The target is a DUF4258 domain-containing protein from Paenibacillaceae, possibly a single domain of it, with the sequence: MNQDDAILKVIKKLSDLGSYILTNHATDQRIVRGMSIQDVEDVLCNPTKIIRTDVINSISTYKIEGGFKKQRLAVEISGQNVVIVITAMD

The binder is a nanobody (VHH) of 118 residues, which starts as: QVQLQESGGGLVQAGGSLRLSCAASGYTVSKLHVGWYRQAPGKEREFVAAIFRRGSTLYADSVKGRFTISRDNAKNTVYLQMNSLKPEDTAVYYCAAYDAYSVGNPYWGQGTQVTVSS

A model of the two together, with the target as the first chain:
């Protein structure tokens, strides 16, 4: 299992437990892109790959793709306890 | 390893109904997120419907109100009930599943042909 798969497993596990939140920006962006909350949950619970990892001030933001519609979110993992959805994206 | 077998495809007149089945083996269906895709000749595969492990559902806009996805845990099978069928629903329908613990691409069935005549 590679490092990307380990990160995606954490995201999946936390998301299946309901341990995720959306920032106000992520909520606005999902609406702009026509994503329902169920679409967001689909990506979080069924992640398939990491498109890109950005590191700013020692915080990793993962652009992930997933779900049955192959949609994308930028997320962070806070303290290995909660997934923070930062934005929805193409 | 999850194995998926579709059945129930066939030829049907426009306005008719058809029920597709996706029988899972090698894994308990209640621990899978299961969906249906379809692919018409010359087109990209498109999402149709999904049922999640916890029972919530998701539908493509083009099928809302006409198609219903359901699950029978005792038979380890997911169903797609397709009503009010249109010629544009003609495609090979694929069942796909994400398991509860692994990540990456979903597991795929082999597909079943649905043909809707005008």

The site on the target combines helical residues (D5, L8, K9, K12, S15, D16, L17, Q38, D39, E41, D42 and C45), the strand residue T48 and loop residues (G18, S36, N46, P47, G67, F68 and K69). Numbering runs sequentially along each chain and follows no antibody scheme. All structures and binding outcomes here are predictions, with no measured affinity behind them. Each trial edits the best design so far, called the parent sequence, and is compared with it. At the outset, the nanobody cannot be placed on the target with confidence.

The G35N edit, in CDR1, compromises predicted affinity for the target. It puts a polar amide where there was no side chain, but neither version has a reliable placement, so contacts cannot explain the loss. G35 stays.

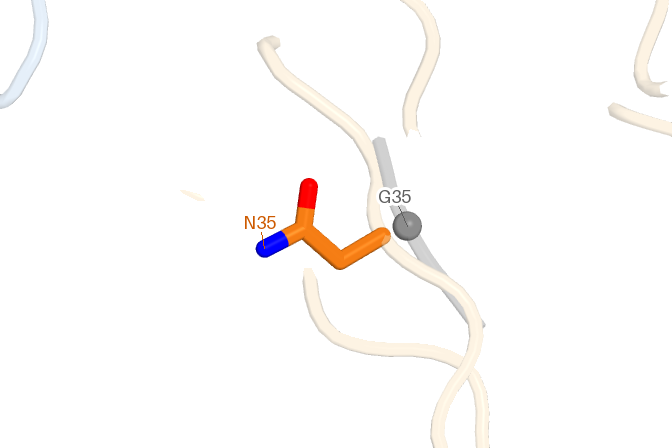
G35N, with the old binder laid onto the new pose and no target residue near enough to draw; close-ups show the old side chain in gray, the new in orange and target residues in blue. Only one of the repeated predictions is pictured each time, with dashes for its possible hydrogen bonds; only those that persist from model to model count as bonds in the text.

Computed binding strength for the Y98K variant is lower than for the parent sequence. An aromatic ring in CDR3 gives way to a flexible, positively charged chain. The complex remains too uncertain to interpret, and the edit is dropped.

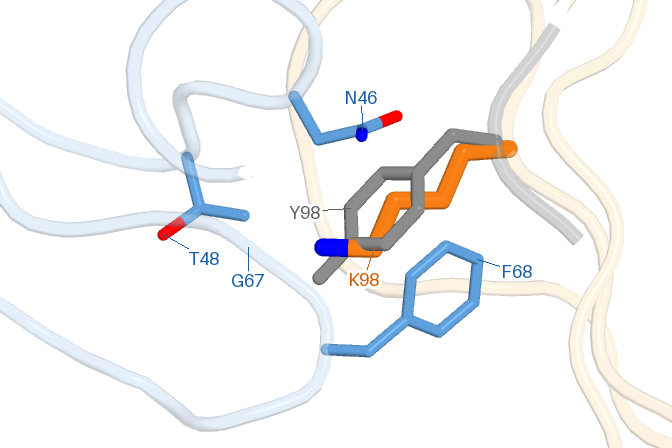
Y98K, shown with target residues N46, T48, G67 and F68.

Were the binder to take on G104F, the expected result would be a loss of binding. Phenylalanine adds bulk to CDR3 and restricts a backbone that glycine leaves flexible. Without a dependable model of either complex, the cause stays open, and G104 is retained.

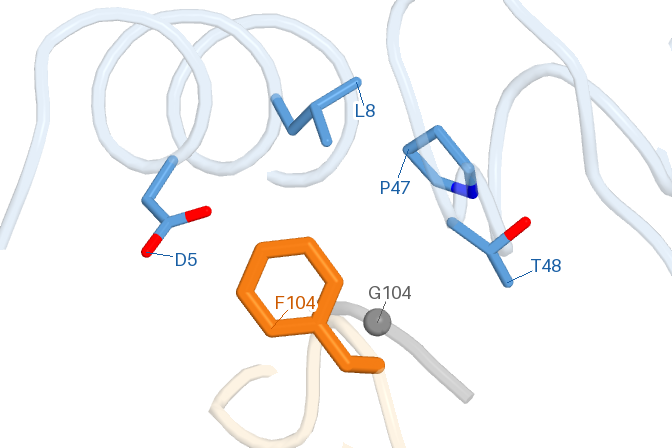
G104F, shown with target residues D5, L8, P47 and T48.

Modelled binding of the target after R54G deteriorates. The edit strips a long, positively charged side chain from CDR2, although no particular lost contact can be identified while the placement is unresolved. R54 remains.

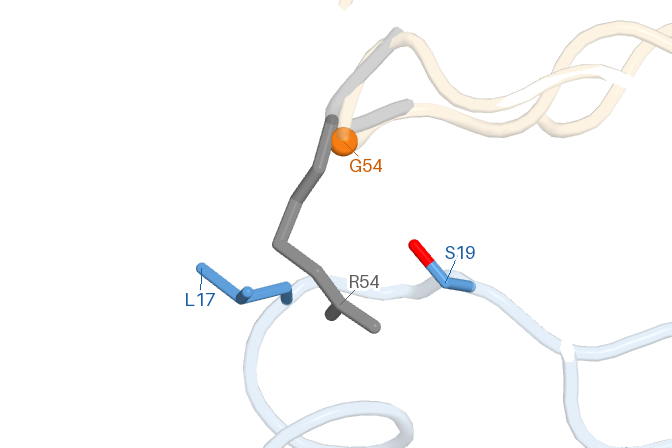
R54G, with the old binder laid onto the new pose, shown with target residues L17 and S19.

Here Y98N lowers predicted binding. A small neutral amide, like lysine before it, fails to match the tyrosine, which hints that the ring is useful. There are still no trustworthy contacts to test that idea, and the starting sequence remains the parent.

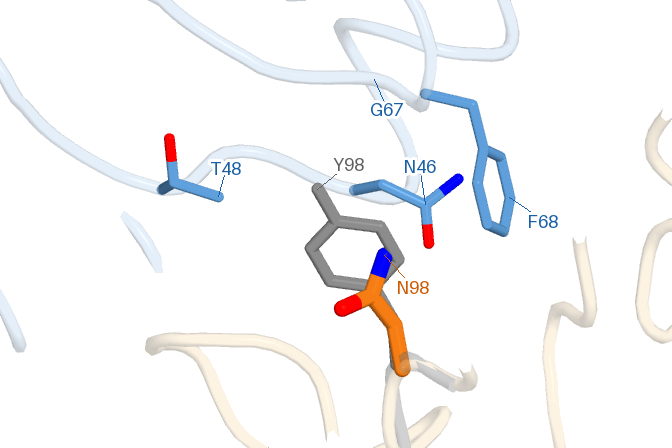
Y98N, shown with target residues N46, T48, G67 and F68.

The Y101N edit, also in CDR3, boosts predicted affinity for the target. The nanobody now takes up a credible position, with N101 grazing the target's K9 and K12. Such light contact hardly accounts for the gain by itself, and the smaller side chain may simply let the loop settle against this helix. The edit enters the parent sequence.

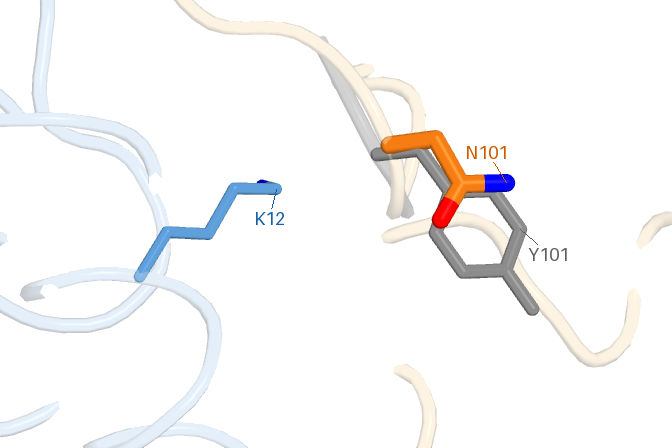
Y101N, shown with target residue K12.

Computed binding strength for the R53I variant is higher than for the parent sequence. In CDR2, R53 forms a salt bridge with the target's D16, whereas isoleucine only brushes that residue. The binder also loses a hydrogen bond from R54 to the D16 backbone and the contact of Y98 with the target's T48. In exchange, its F52 comes to rest against the target's E41 and its S56 forms a hydrogen bond to the same glutamate. Giving up the salt bridge may free CDR2 to sit better near E41. The edit is carried forward.

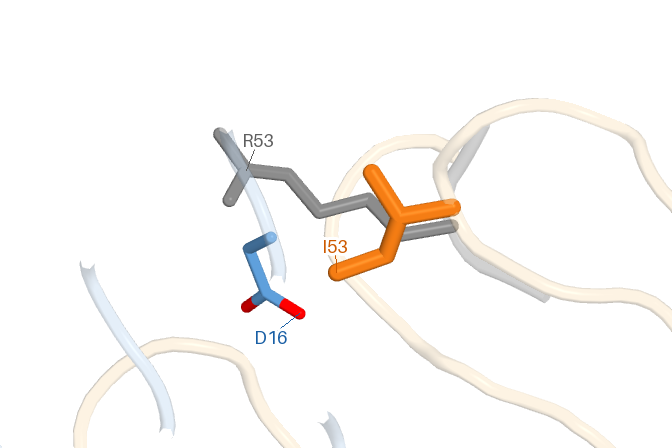
R53I, shown with target residue D16.

Were the binder to take on P106Q, the expected result would be an improvement in binding. This CDR3 proline has no persistent contact with the target, and glutamine only just reaches the target's F68. Elsewhere, the binder's Y98 regains its contact with T48, while its D99 loses a backbone hydrogen bond to the target's K12. Releasing proline's constraint on the backbone plausibly lets the loop seat Y98 more fully. Q106 is kept.

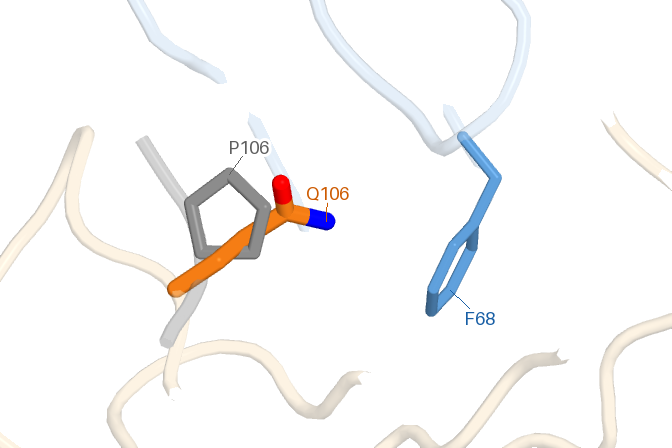
P106Q, shown with target residue F68.

Modelled binding of the target after S56A deteriorates. Alanine lacks the hydroxyl through which this CDR2 serine bonds to the target's E41, and it merely skims Q38 and E41. The binder's H33 gains contact with the target's F68, and its F52 with Q38, but R54 no longer lies against the target's L17 and G18. The new contacts apparently do not make up for these losses, so S56 stays.

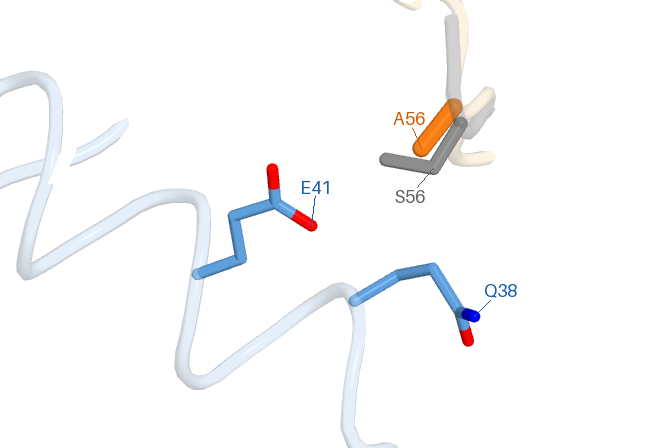
S56A, shown with target residues Q38 and E41.

Here Y98Q sharply lowers predicted binding. In the parent sequence, Y98 nestles against the target's N46, T48, G67 and F68 and forms a hydrogen bond to the G67 backbone. With glutamine, the complex can no longer be modelled reliably. An amide can form hydrogen bonds but offers no broad ring face, which suggests that the shape of tyrosine matters. The edit is discarded.

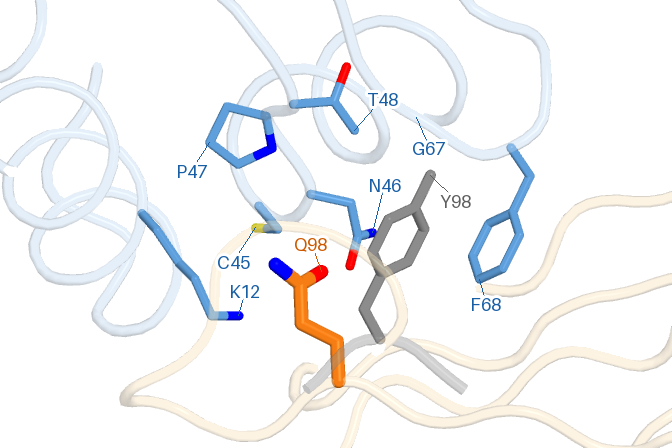
Y98Q, shown with target residues K12, C45, N46, P47, T48, G67 and F68.

The A50L edit severely compromises predicted affinity for the target. The methyl group of A50, in CDR2, sits against the target's F68, and with leucine there the nanobody loses its defined placement. Although leucine is usually a good partner for an aromatic ring, this spot probably lacks room for it. A50 is retained.

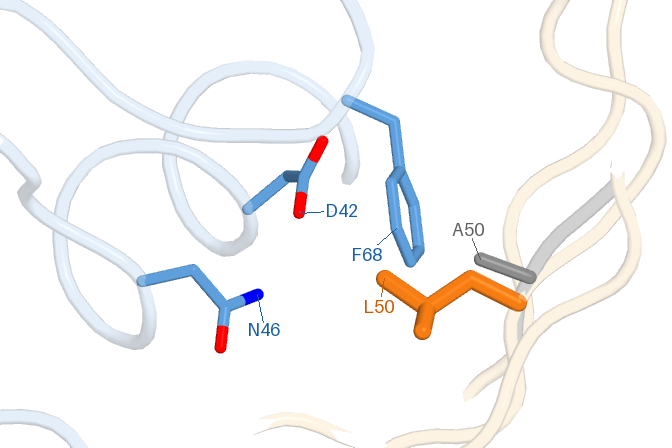
A50L, shown with target residues D42, N46 and F68.

Computed binding strength for the Y98K variant, now made in the current parent sequence, is far lower than for that parent. The tyrosine's fit against the target's N46, T48, G67 and F68 and its bond to the G67 backbone give way to an uncertain complex. Lysine has length, but a flexible, charged chain seems a poor substitute for a flat ring on this uncharged patch. Y98 stays.

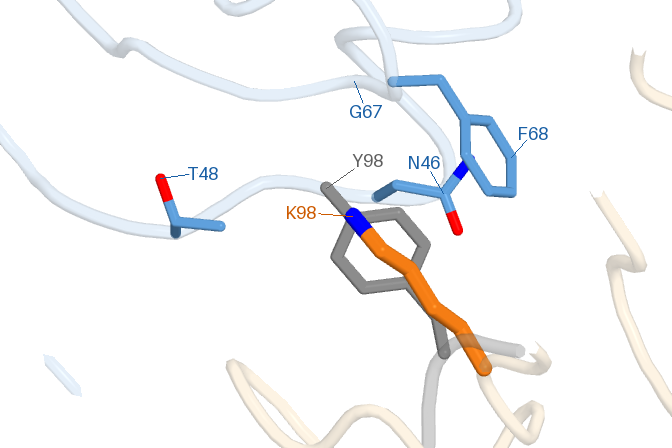
Y98K, shown with target residues N46, T48, G67 and F68.

Were the binder to take on H33N, the expected result would be an improvement in binding. In CDR1, H33 forms a hydrogen bond to the target's D16 and lies against C45 and N46. Asparagine gives up C45, but keeps the D16 bond and the N46 contact while adding a hydrogen bond to N46. The binder's R54 also comes to lie against D16. A compact amide, able both to donate and to accept hydrogen bonds, appears well suited to bridging these polar target residues. N33 joins the parent sequence.

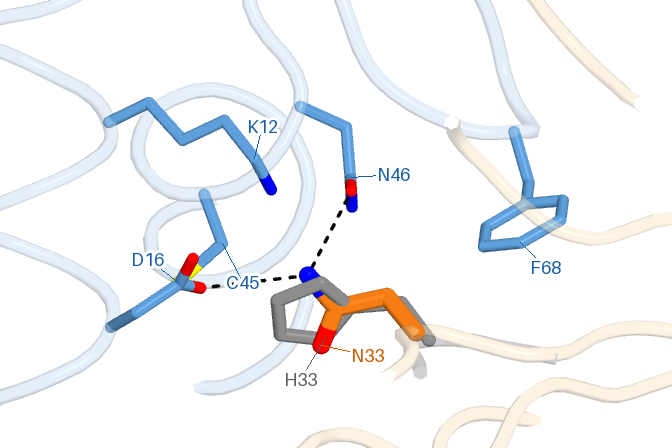
H33N, shown with target residues K12, D16, C45, N46 and F68.

Modelled binding of the target after L58D deteriorates markedly. L58, in CDR2, rests against the target's Q38, D39, D42 and K69, whereas the aspartate variant has no credible placement. The edit removes nonpolar surface and brings a negative charge close to D39 and D42, where repulsion probably outweighs any attraction to K69. It is not adopted.

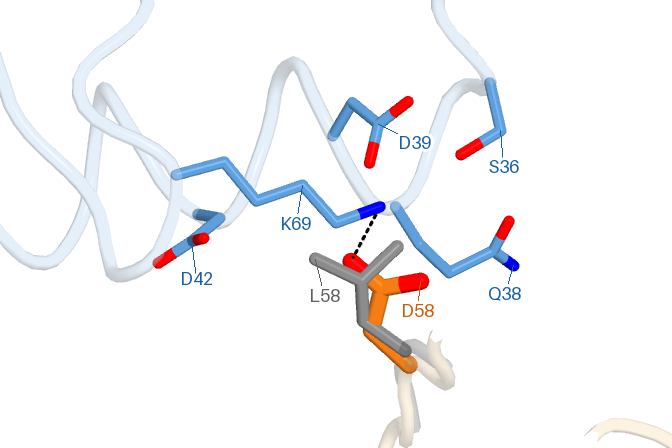
L58D, shown with target residues S36, Q38, D39, D42 and K69.

Here Y98S greatly lowers predicted binding, and the position of the nanobody again becomes uncertain. Serine keeps a hydroxyl, but is probably too short either to reach the target's G67 backbone or to cover N46, T48 and F68. Together with the lysine, asparagine and glutamine variants, this points to a need for the size and shape of the ring. Y98 remains.

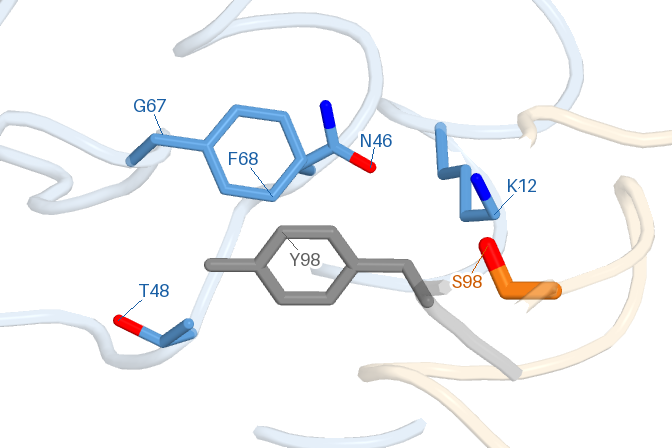
Y98S, shown with target residues K12, N46, T48, G67 and F68.

The S56N edit strongly compromises predicted affinity for the target. Asparagine preserves the hydrogen bond to the target's E41 and also presses against that residue. The binder's N33 gains a hydrogen bond to the target's C45 backbone, and its R54 a salt bridge with E41. However, R54 loses its bond to the target's L17 backbone, and the binder's F52 leaves F68. These exchanges do not clearly explain so large a drop. Both S56 variants loosen the hold of R54 on L17, so serine may have the particular size and polarity that keep CDR2 in register. It is retained.

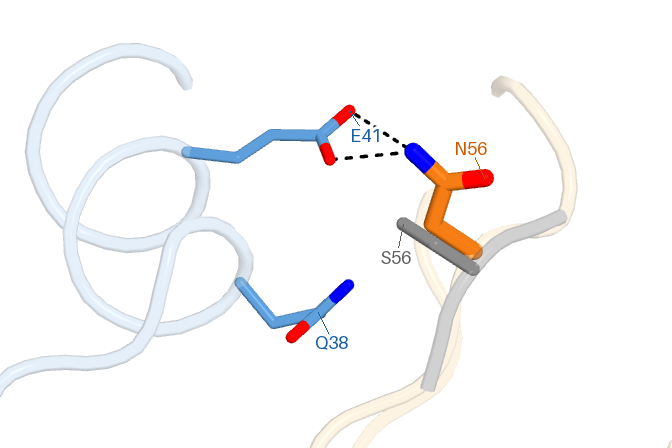
S56N, shown with target residues Q38 and E41.

Computed binding strength for the N101Y variant, which restores the starting residue, is far lower than for the parent sequence. By now N101 forms a hydrogen bond through its backbone to the target's K9. Tyrosine makes no lasting contact with the target, and the nanobody shifts position. Since the lost bond involves the backbone, the side chain probably acts by influencing how CDR3 sits, in keeping with the Y101N trial. N101 stays.

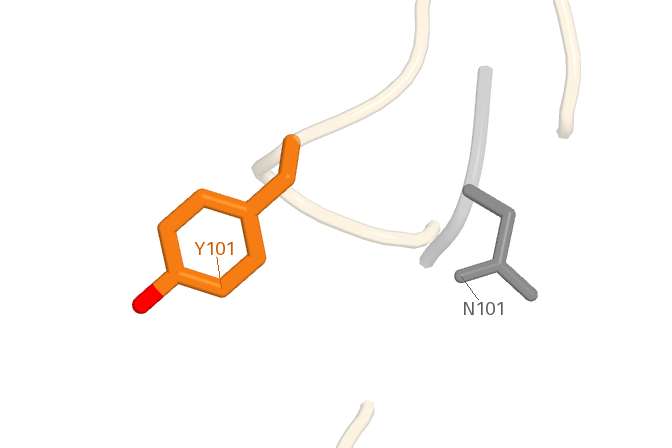
N101Y, with the old binder laid onto the new pose and no target residue near enough to draw.

The best design overall carries H33N+R53I+Y101N+P106Q. It is predicted to bind far better than the starting nanobody, through a confidently modelled interface, and its sequence is: QVQLQESGGGLVQAGGSLRLSCAASGYTVSKLNVGWYRQAPGKEREFVAAIFIRGSTLYADSVKGRFTISRDNAKNTVYLQMNSLKPEDTAVYYCAAYDANSVGNQYWGQGTQVTVSS

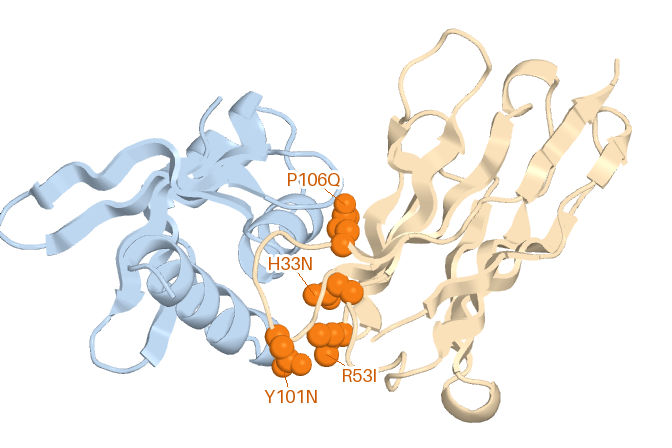
The whole final complex, with the target in pale blue, the binder in pale orange and the side chains that differ from the start as orange spheres.

The predictions favor a binder that surrounds the target's F68 with aromatic side chains while leaving it room. Binder residues Y37 and F47 in the framework, F52 and the small A50 in CDR2, and Y98 in CDR3 all meet this residue. Y37 also bonds to the F68 backbone, and Y98 to that of the target's G67. Of these positions only 50 and 98 are tested, and they favor alanine and tyrosine respectively.

Around this center, the predictions favor compact polar side chains: N33 to bridge the target's D16 and N46, S56 to bond to E41, and N101 where CDR3 meets K9. The binder's L58 supplies an uncharged surface against the target's Q38, D39, D42 and K69, its R54 holds the stretch from D16 to G18, and its untested V103 covers D5, L8 and K9. Isoleucine is preferred to arginine at 53 despite the lost salt bridge, and glutamine to proline at 106, both perhaps through the seating of their loops.

The changes to avoid, according to the predictions, are loss of the ring at 98, added bulk at 50, negative charge at 58, tyrosine at 101, and either alanine or asparagine at 56. G35N, R54G and G104F are also disfavored, though they are tried only on the starting sequence, whose placement is too uncertain to show why.